Tuning an antibody against a Rhodococcus DUF4288 protein

A glycine, the one amino acid without a side chain, lies among the glutamates, lysines and arginine of a helix in the DUF4288 domain-containing protein from Rhodococcus. That helix, with a neighbouring strand and nearby loops, was the site addressed by an antibody Fv, made of the variable domains of a heavy chain (HC) and a light chain (LC). All structures and binding outcomes described here were computed, not measured.

Target sequence: MTQHPTRDQPYFGIAIFELGKNDGVGCFYREDCYLIWAGDPAEAQSKFERKAGEQEYPLGAIDDQSYVKLAHLVDLAPVSDAVHTGTADLYSRHFSNIAAYRTFETLLGGDSIL

Starting antibody: VH: EVQLQQSGPVLVKPGASVKISCKASGYDFTLFSIHWVRQSNGKSLEWIGRISPNEGDTSYKHNFKDKASLTVDKSSSTAYMELHSLTSEDSAVYYCARIPGNYWGQGTTLTVSS VL: QAVVTQESALTTSPGETVTLTCRSSTGAVTDDDGANWVQEKPDHLFTGLIAGTSNRRPGVPARFSGSLIGDKAALTITGAQTEDEAIYFCALDEDNEDVFGGGTKLTVL

Predicted starting complex, target first:
């Protein structure tokens, strides 16, 4: 039977994870972006929490040296464009300090965060 | 490590109300909803509802909407369930859970006896 | 109105592989249902085993695995042990609620 998308609509979610090792050396951070299909915002939030929580990897889960820990659920917003074909706007966020962005973004010549 | 610690067993008379607590530790309480489930003598499990710690948003199974009231105290990382107008049919073990990651409290036995 | 169905009872022997299943009345179980598996031992001791279909919770023995098999969620115990005798519940995220199956009593003889 074909998928039935009666009230489902797409949401774009952003989560930040801390990736580290149990040796006291510094850690990295990973930004994940999710496309989440849900019938309303409350369902989208529940699915977002579940998806992000499933990425966690505490010490002892696979080995006793490394972990992945959810640090932030940054945003969850509806996607207004049709995602089914062609191009679509998935997410827009406004900010006022382009210099700070350039410093952060290594693809624009910014500093490494390592 | 994630832990959910519930309040102790309760014995009350029909018509009373009771408030059960669930203290979370080992993670940022604001990241995930707390769910409540009960297990009756017939060993069936019933989902009662959930509460999001950030906004206090709640969702209830239809038949529990007038029976249960969910709240949180972010400063103590504690979720609460108040049960109203108790009858002998409400005698059960009540659990809190964090569904992402599948973490459960130890259960709170409620006995309603005349 | 979703109904989640599990085998009422299964019997196995130590060292055998046993698979418990979890079916939804609304259709095939998918990753969106986020199947969780919970073990209940005497005196209402609940232990989460599997989250999100296949993610084993930390500290859970490697003999427990979760998957989708056909239209159902499945919990497989590879090399069952006597301490695995318990009741196993599955839960699915259906219609913005978590819906539990009736539980499978696993006997290990």
């Amino acid at each position: 039977m074909t998928q039935h998308p009666t009230r489902d609509q797409p949401y774009f979610g952003i989560a930040i994870f801390e990736l580290g090792k149990n040796d006291g050396v510094g850690c990295f951070y990973r930004e994940d972006c999710y496309l989440i299909w849900a019938g309303d915002p409350a369902e989208a939030q529940s699915k977002f929490e579940r998806k992000a929580g499933e990425q966690e990897y505490p010490l002892g889960a696979i080995d006793d040296q490394s972990y992945v820990k959810l640090a932030h659920l940054v945003d969850l917003a509806p996607v207004s464009d049709a995602v089914h074909t062609g191009t679509a706007d998935l997410y827009s966020r406004h900010f006022s300090n382009i210099a700070a962005y350039r410093t952060f973004e290594t693809l624009l010549g910014g500093d490494s965060i390592l | 490590e994630v832990q959910l610690q519930q309040s102790g067993p309760v014995l009350v008379k029909p018509g009373a109300s009771v408030k059960i607590s669930c203290k979370a530790s080992g993670y940022d309480f604001t990241l995930f909803s707390i769910h409540w489930v009960r297990q009756s003598n017939g060993k069936s499990l019933e989902w009662i509802g959930r509460i999001s710690p950030n906004e206090g948003d709640t969702s209830y199974k239809h038949n529990f909407k007038d029976k249960a009231s969910l709240t949180v105290d972010k400063s103590s990382s504690t979720a609460y369930m108040e049960l109203h107008s108790l009858t002998s049919e409400d005698s059960a073990v009540y659990y809190c859970a964090r569904i992402p990651g599948n973490y459960w409290g130890q259960g709170t036995t409620l006995t309603v006896s005349s | 109105q979703a109904v989640v169905t599990q085998e009422s009872a299964l019997t196995t022997s130590p060292g055998e592989t046993v698979t418990l299943t979890c079916r939804s009345s609304t259709g095939a179980v998918t990753d969106d249902d986020g199947a969780n598996w919970v073990q209940e031992k005497p005196d209402h001791l609940f232990t989460g085993l599997i989250a999100g279909t296949s993610n084993r919770r930390p500290g859970v023995p490697a003999r427990f695995s979760g998957s989708l098999i056909g239209d159902k969620a499945a919990l497989t115990i590879t090399g069952a042990q006597t301490e695995d005798e318990a009741i196993y519940f599955c839960a699915l995220d259906e219609d913005n609620e978590d819906v539990f199956g009736g539980g499978t009593k696993l006997t290990v003889l």

Residues are numbered sequentially along each chain, not by an antibody numbering scheme, and those of the antibody are marked HC or LC. Each trial was compared with the baseline, the best design up to that point.

In the starting model, HC Leu31 lay against the target's strand, while HC Phe32 bridged strand and helix. HC Ser33 hydrogen-bonded to target Glu49, and HC Pro100 rested on target Glu49 and Arg50. Salt bridges joined HC Arg98 to target Glu56 and LC Asp93 to target Arg50.

1. HC Leu31Arg altered a CDR-H1 residue that had packed against Leu70 and His72 of the target's strand. The change was predicted to be severely damaging, and leucine was kept. No reliable binding pose emerged for the variant. A long, charged side chain was probably a poor substitute for a compact hydrophobic one beside the target's own leucine.

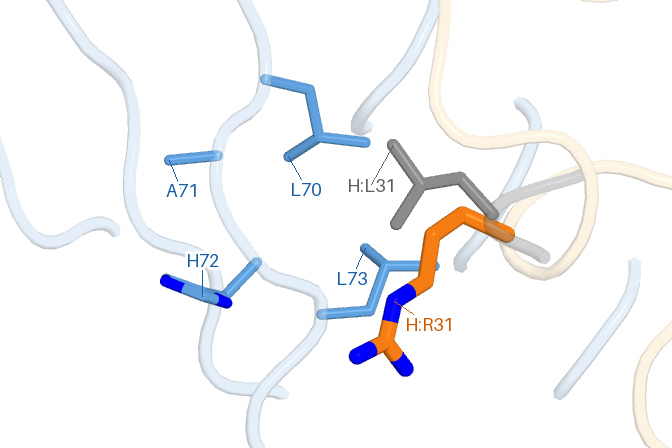
HC Leu31Arg beside target Leu70, Ala71, His72 and Leu73, with the old side chain in gray, the new one in orange and the target's residues in blue. In every panel, a dashed line is a polar contact in that particular model; a bond that most other predictions lack is treated as absent in the text.

2. HC Gly101Leu added a side chain in CDR-H3, where the glycine had made no consistent contact with the target. By the model, the variant was less likely to bind, and it was set aside. The leucine did reach target Gly53, HC Leu31 gained target Ala71, and the backbone of LC Gly52 hydrogen-bonded to target Glu54. These added contacts did not explain the decline; the loop may have needed glycine's conformational freedom.

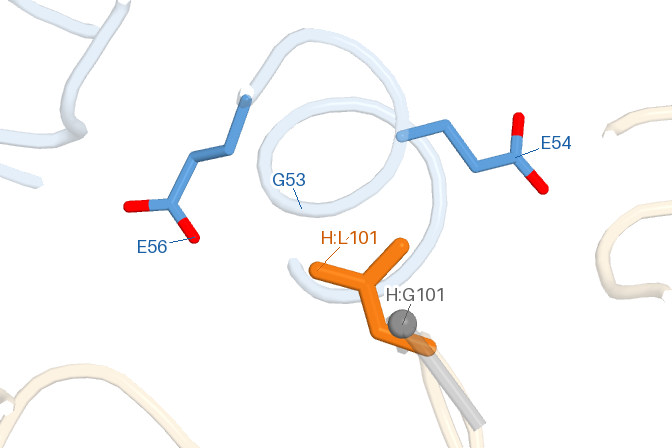
HC Gly101Leu with target Gly53, Glu54 and Glu56.

3. LC Gly52Tyr and LC Asp93Trp were made together. The glycine, in CDR-L2, had only grazed target Glu54, whereas the aspartate, in CDR-L3, had formed the salt bridge with target Arg50. The modelled interface improved, and the pair entered the baseline. The tyrosine lay on target Gly53 and Glu54, the tryptophan spread across target Glu43, Ser46, Lys47 and Arg50, and HC Arg50 gained a hydrogen bond to target Ser46. Aromatic rings can cover both the flat patch at a glycine and the aliphatic stems of charged residues, which may have outweighed the lost salt bridge. Neither change was tested alone, so the credit belonged to the pair.

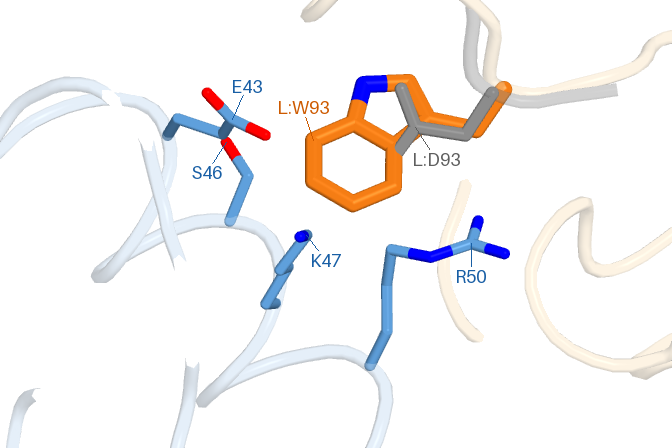
LC Asp93Trp with target Glu43, Ser46, Lys47 and Arg50.

4. HC Pro100Glu was combined with LC Gly27Met. The CDR-H3 proline had rested on target Arg50, and the CDR-L1 glycine had no regular partner on the target. The variant was far less likely to bind, by the model, and both changes were dropped. The complex could not be placed with confidence. Losing proline's rigidity, bringing an acid near target Glu49 or distorting CDR-L1 could each have been responsible.

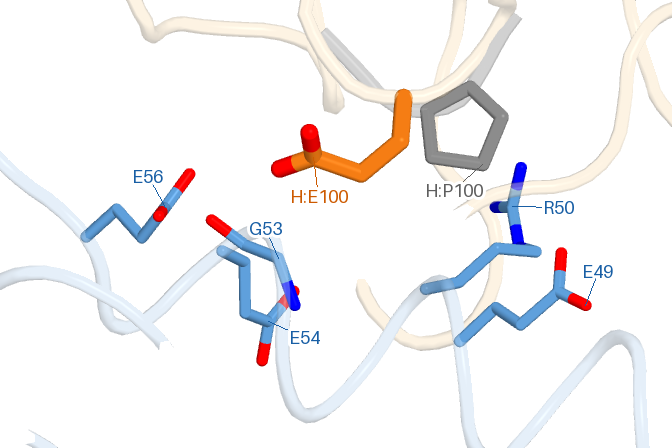
HC Pro100Glu, overlaid on the baseline pose, with target Glu49, Arg50, Gly53, Glu54 and Glu56.

5. HC Phe32Thr replaced the CDR-H1 ring that had packed on target Glu49, Gly53 and Leu70. The modelled interface deteriorated sharply, so the baseline stood. No dependable pose remained. Threonine was presumably too small and polar to fill the space between helix and strand.

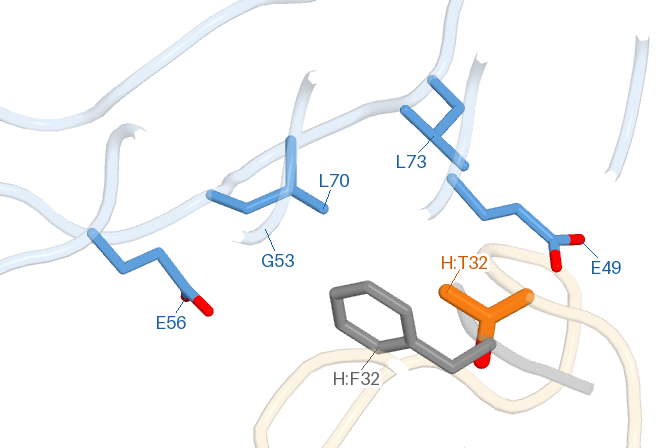
HC Phe32Thr with target Glu49, Gly53, Glu56, Leu70 and Leu73.

6. LC Asp95Asn removed a negative charge from a CDR-L3 position that had no lasting contact with the target. The change was predicted to be tolerated, with no clear gain, and was not carried forward. The asparagine found no steady partner either, suggesting that the acid itself had cost little.

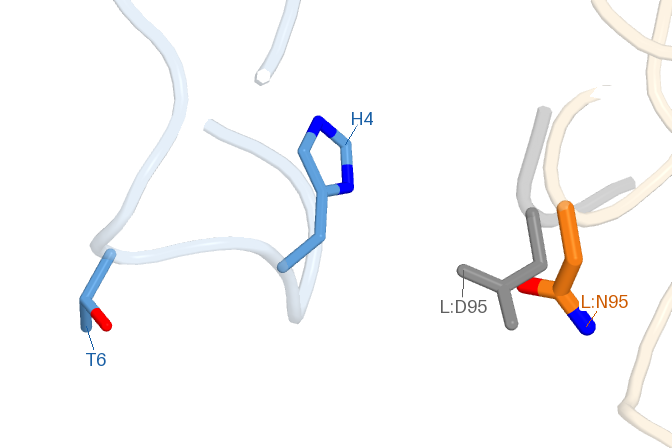
LC Asp95Asn with target His4 and Thr6.

7. LC Asn96Thr changed the next residue of CDR-L3, which had leaned on target Glu43. By the model, the variant was about as likely to bind as the baseline, which kept its asparagine. Threonine preserved the packing on target Glu43, although LC Trp93 lost contact with target Glu43 and Lys47. Either small polar side chain apparently served at this position.

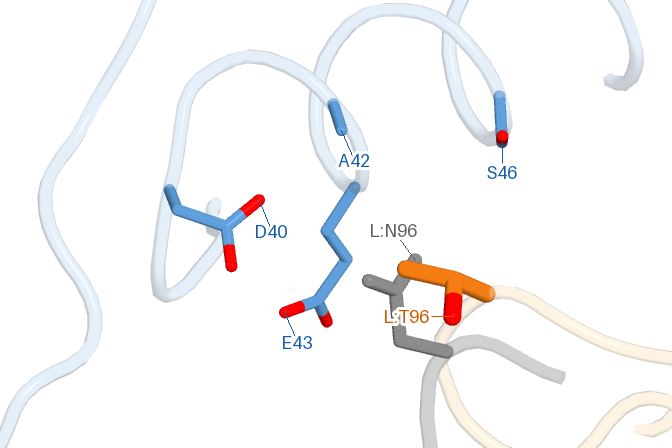
LC Asn96Thr with target Asp40, Ala42, Glu43 and Ser46.

8. HC Phe32Tyr added a hydroxyl to the ring that sat on target Glu49, Gly53 and Leu70. This was predicted to be highly damaging, and phenylalanine stayed. The model gave no trustworthy pose. Together with the threonine result, this suggested a close-fitting site that needed a large nonpolar group but could not accommodate an extra polar atom at its tip.

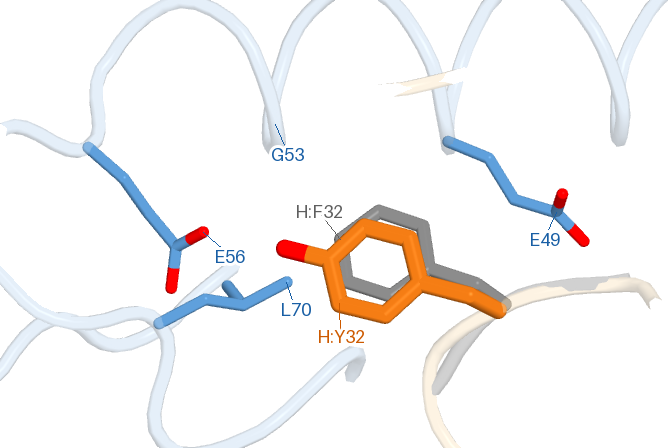
HC Phe32Tyr, overlaid on the baseline pose, with target Glu49, Gly53, Glu56 and Leu70.

9. LC Asp33Tyr put a ring in CDR-L1, where the aspartate had not consistently touched the target. The modelled interface deteriorated greatly, and the change was discarded. There was no convincing pose, and no lost contact of the aspartate to account for that. The ring may have crowded its neighbours, or the acid may have helped shape the loop.

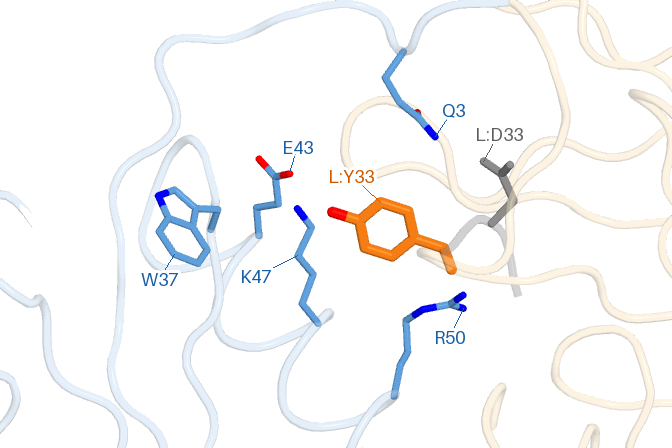
LC Asp33Tyr, overlaid on the baseline pose, with target Gln3, Trp37, Glu43, Lys47 and Arg50.

10. HC Leu31Arg was tried again, now in the baseline carrying LC Tyr52 and LC Trp93, where the leucine touched target Leu70, Ala71 and His72. The variant was much less likely to bind, by the model, and was not kept. Once more no reliable pose formed. The added light-chain packing evidently could not compensate for a charge in place of leucine against the strand.

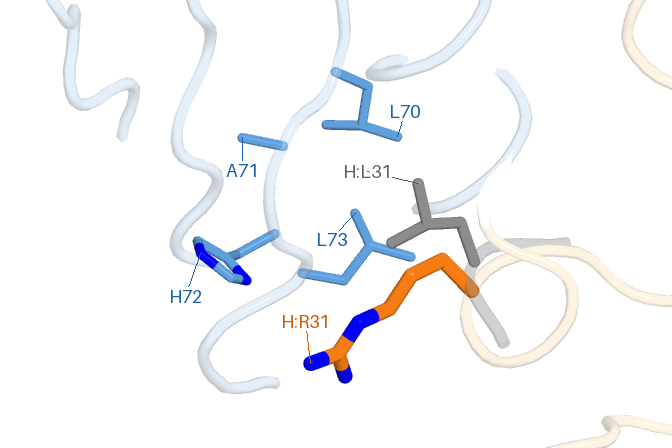
HC Leu31Arg, overlaid on the baseline pose, with target Leu70, Ala71, His72 and Leu73.

11. LC Asp95Arg reversed the charge of the CDR-L3 aspartate, which still had no steady target contact. The change was predicted to be advantageous and joined the baseline. The arginine packed on target Pro5 and formed salt bridges with target Asp8 and Glu43. Since asparagine had made little difference here, the benefit probably came from a positive side chain long enough to reach these acids, rather than from removing the negative charge.

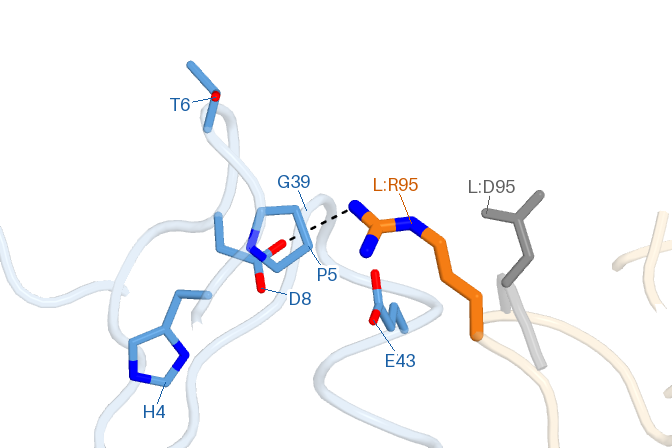
LC Asp95Arg with target His4, Pro5, Thr6, Asp8, Gly39 and Glu43.

12. HC Asp57Tyr replaced a CDR-H2 aspartate that had made no sustained contact with the target. The modelled interface improved, and this variant became the baseline. The tyrosine covered target Pro41, Ala42 and Gln45 at the start of the helix. HC Arg50 gained a hydrogen bond to target Gln45 and packing on target Ser46, which LC Trp93 released, and HC Glu55 came to rest on target Gln45. A broad ring probably suited the exposed proline and alanine, and may have steadied its neighbours.

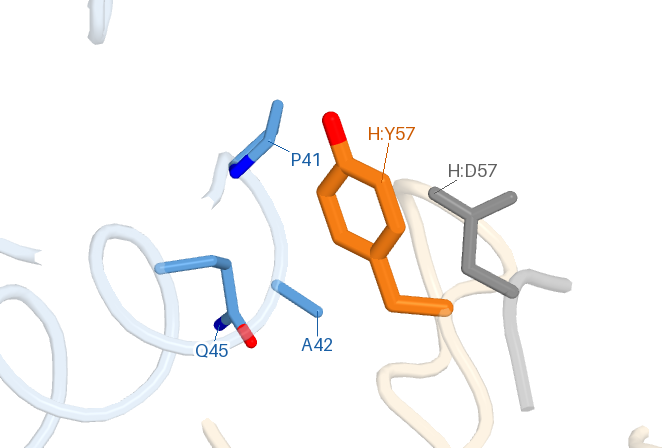
HC Asp57Tyr with target Pro41, Ala42 and Gln45.

13. HC Tyr57Arg exchanged that ring, with its hold on target Pro41, Ala42 and Gln45, for a flexible cation. The change was predicted to be damaging, and tyrosine was retained. The arginine packed only on target Ala42. HC Arg50 and HC Glu55 lost their newly gained contacts, while LC Trp93 returned to target Ser46 and LC Asn96 hydrogen-bonded to target Asp40. This uncharged patch seemed to reward a flat surface more than length or charge.

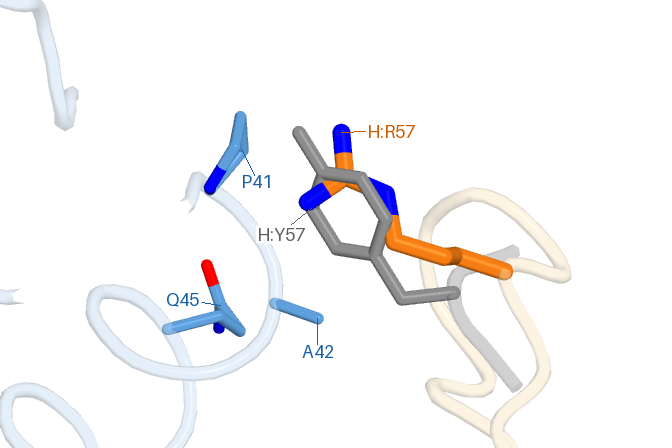
HC Tyr57Arg with target Pro41, Ala42 and Gln45.

14. HC Ile99Asp changed a CDR-H3 residue that had only brushed target Arg50. By the model, binding became far less likely, and the baseline was unchanged. No credible pose was found. So slight a contact could hardly explain this; the isoleucine may have supported the loop, or the new acid may have been repelled by target Glu49.

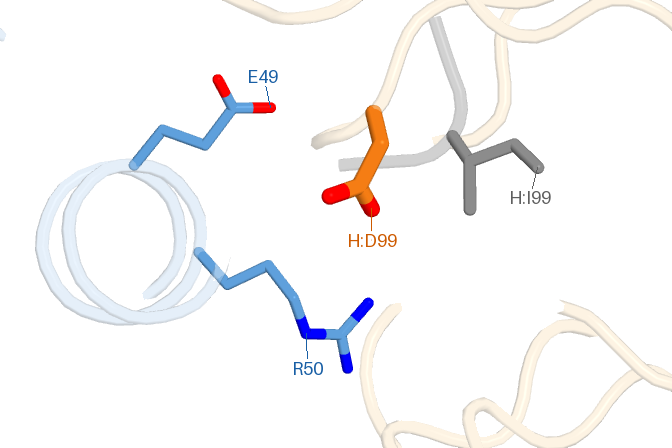
HC Ile99Asp, overlaid on the baseline pose, with target Glu49 and Arg50.

15. HC Ser59Leu was paired with LC Asn96Gly. The CDR-H2 serine had lightly touched target Ala42, and the asparagine had packed on target Glu43. The modelled interface deteriorated severely, and neither change was kept. Neither new residue held a steady contact, and HC Arg50 lost its hydrogen bond to target Gln45 and its packing on target Ser46. Leucine may have displaced that arginine, or glycine may have loosened CDR-L3; the trial could not separate these effects.

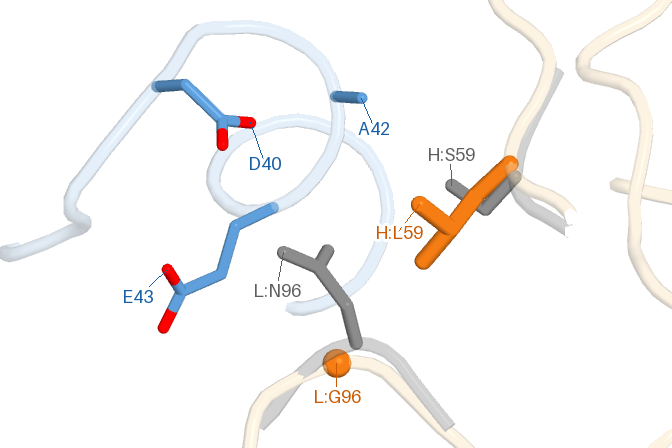
LC Asn96Gly and HC Ser59Leu with target Asp40, Ala42 and Glu43.

16. HC Tyr57Ile was made together with LC Asp32Thr. The tyrosine had covered target Pro41, Ala42 and Gln45, while the CDR-L1 aspartate had no stable target contact in this baseline. The pair was predicted to be damaging and was set aside. Isoleucine merely grazed target Ala42, and threonine gained no contact. HC Arg50 and HC Glu55 again let go of target Gln45, and the former also of Ser46, although LC Trp93 regained target Ser46 and LC Asn96 hydrogen-bonded to target Asp40 and the backbone of Glu43. The resemblance to trial 13 pointed to loss of the ring, though the threonine could have contributed.

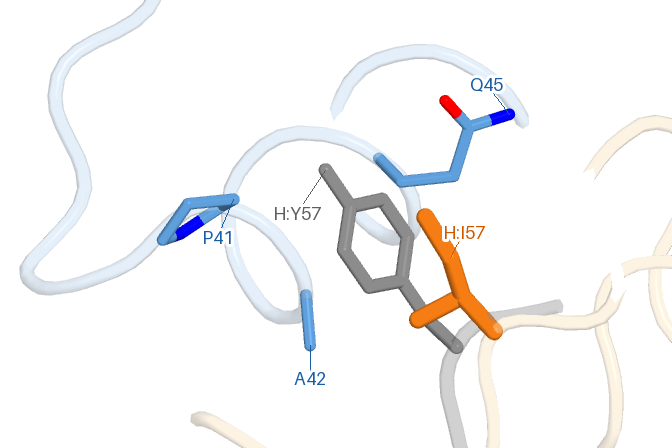
HC Tyr57Ile with target Pro41, Ala42 and Gln45.

The best design was the one from trial 12, carrying HC Asp57Tyr, LC Gly52Tyr, LC Asp93Trp and LC Asp95Arg. Its interface was modelled with confidence, and it was predicted to be far more likely to bind than the starting antibody.

Final antibody: VH: EVQLQQSGPVLVKPGASVKISCKASGYDFTLFSIHWVRQSNGKSLEWIGRISPNEGYTSYKHNFKDKASLTVDKSSSTAYMELHSLTSEDSAVYYCARIPGNYWGQGTTLTVSS VL: QAVVTQESALTTSPGETVTLTCRSSTGAVTDDDGANWVQEKPDHLFTGLIAYTSNRRPGVPARFSGSLIGDKAALTITGAQTEDEAIYFCALWERNEDVFGGGTKLTVL

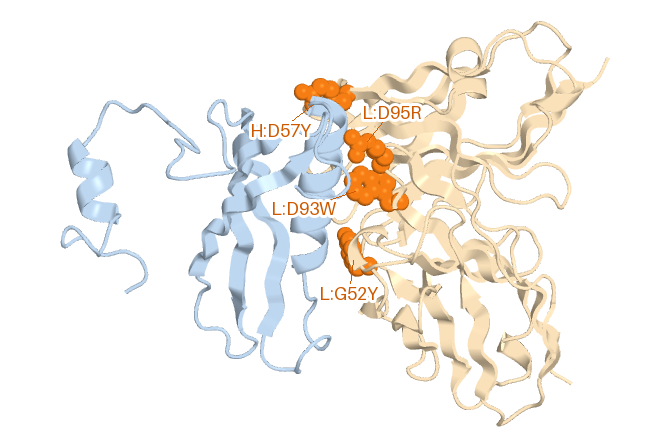
The whole final complex, with the target in pale blue, the antibody in pale orange and the side chains that differ from the start as orange spheres.

The predictions favoured a nonpolar anchor beside the target's strand: leucine at HC 31 against Leu70 and His72, and phenylalanine at HC 32 over Glu49, Gly53 and Leu70. Along the helix they favoured aromatic cover, with tyrosine at HC 57 on target Pro41, Ala42 and Gln45 and, as a pair, tryptophan at LC 93 on target Lys47 and Arg50 and tyrosine at LC 52 on target Gly53 and Glu54. Arginine was preferred at LC 95, where its salt bridge to target Glu43 persisted in the final model, and either asparagine or threonine served at LC 96. HC Ser33 and HC Arg50 supplied hydrogen bonds to the helix, and HC Pro100 packed against it.

The predictions argued against arginine at HC 31 or HC 57, threonine or tyrosine at HC 32, an acid at HC 99, and added bulk at HC 101 or LC 33, even though the original residues at those last three positions touched the target little, if at all.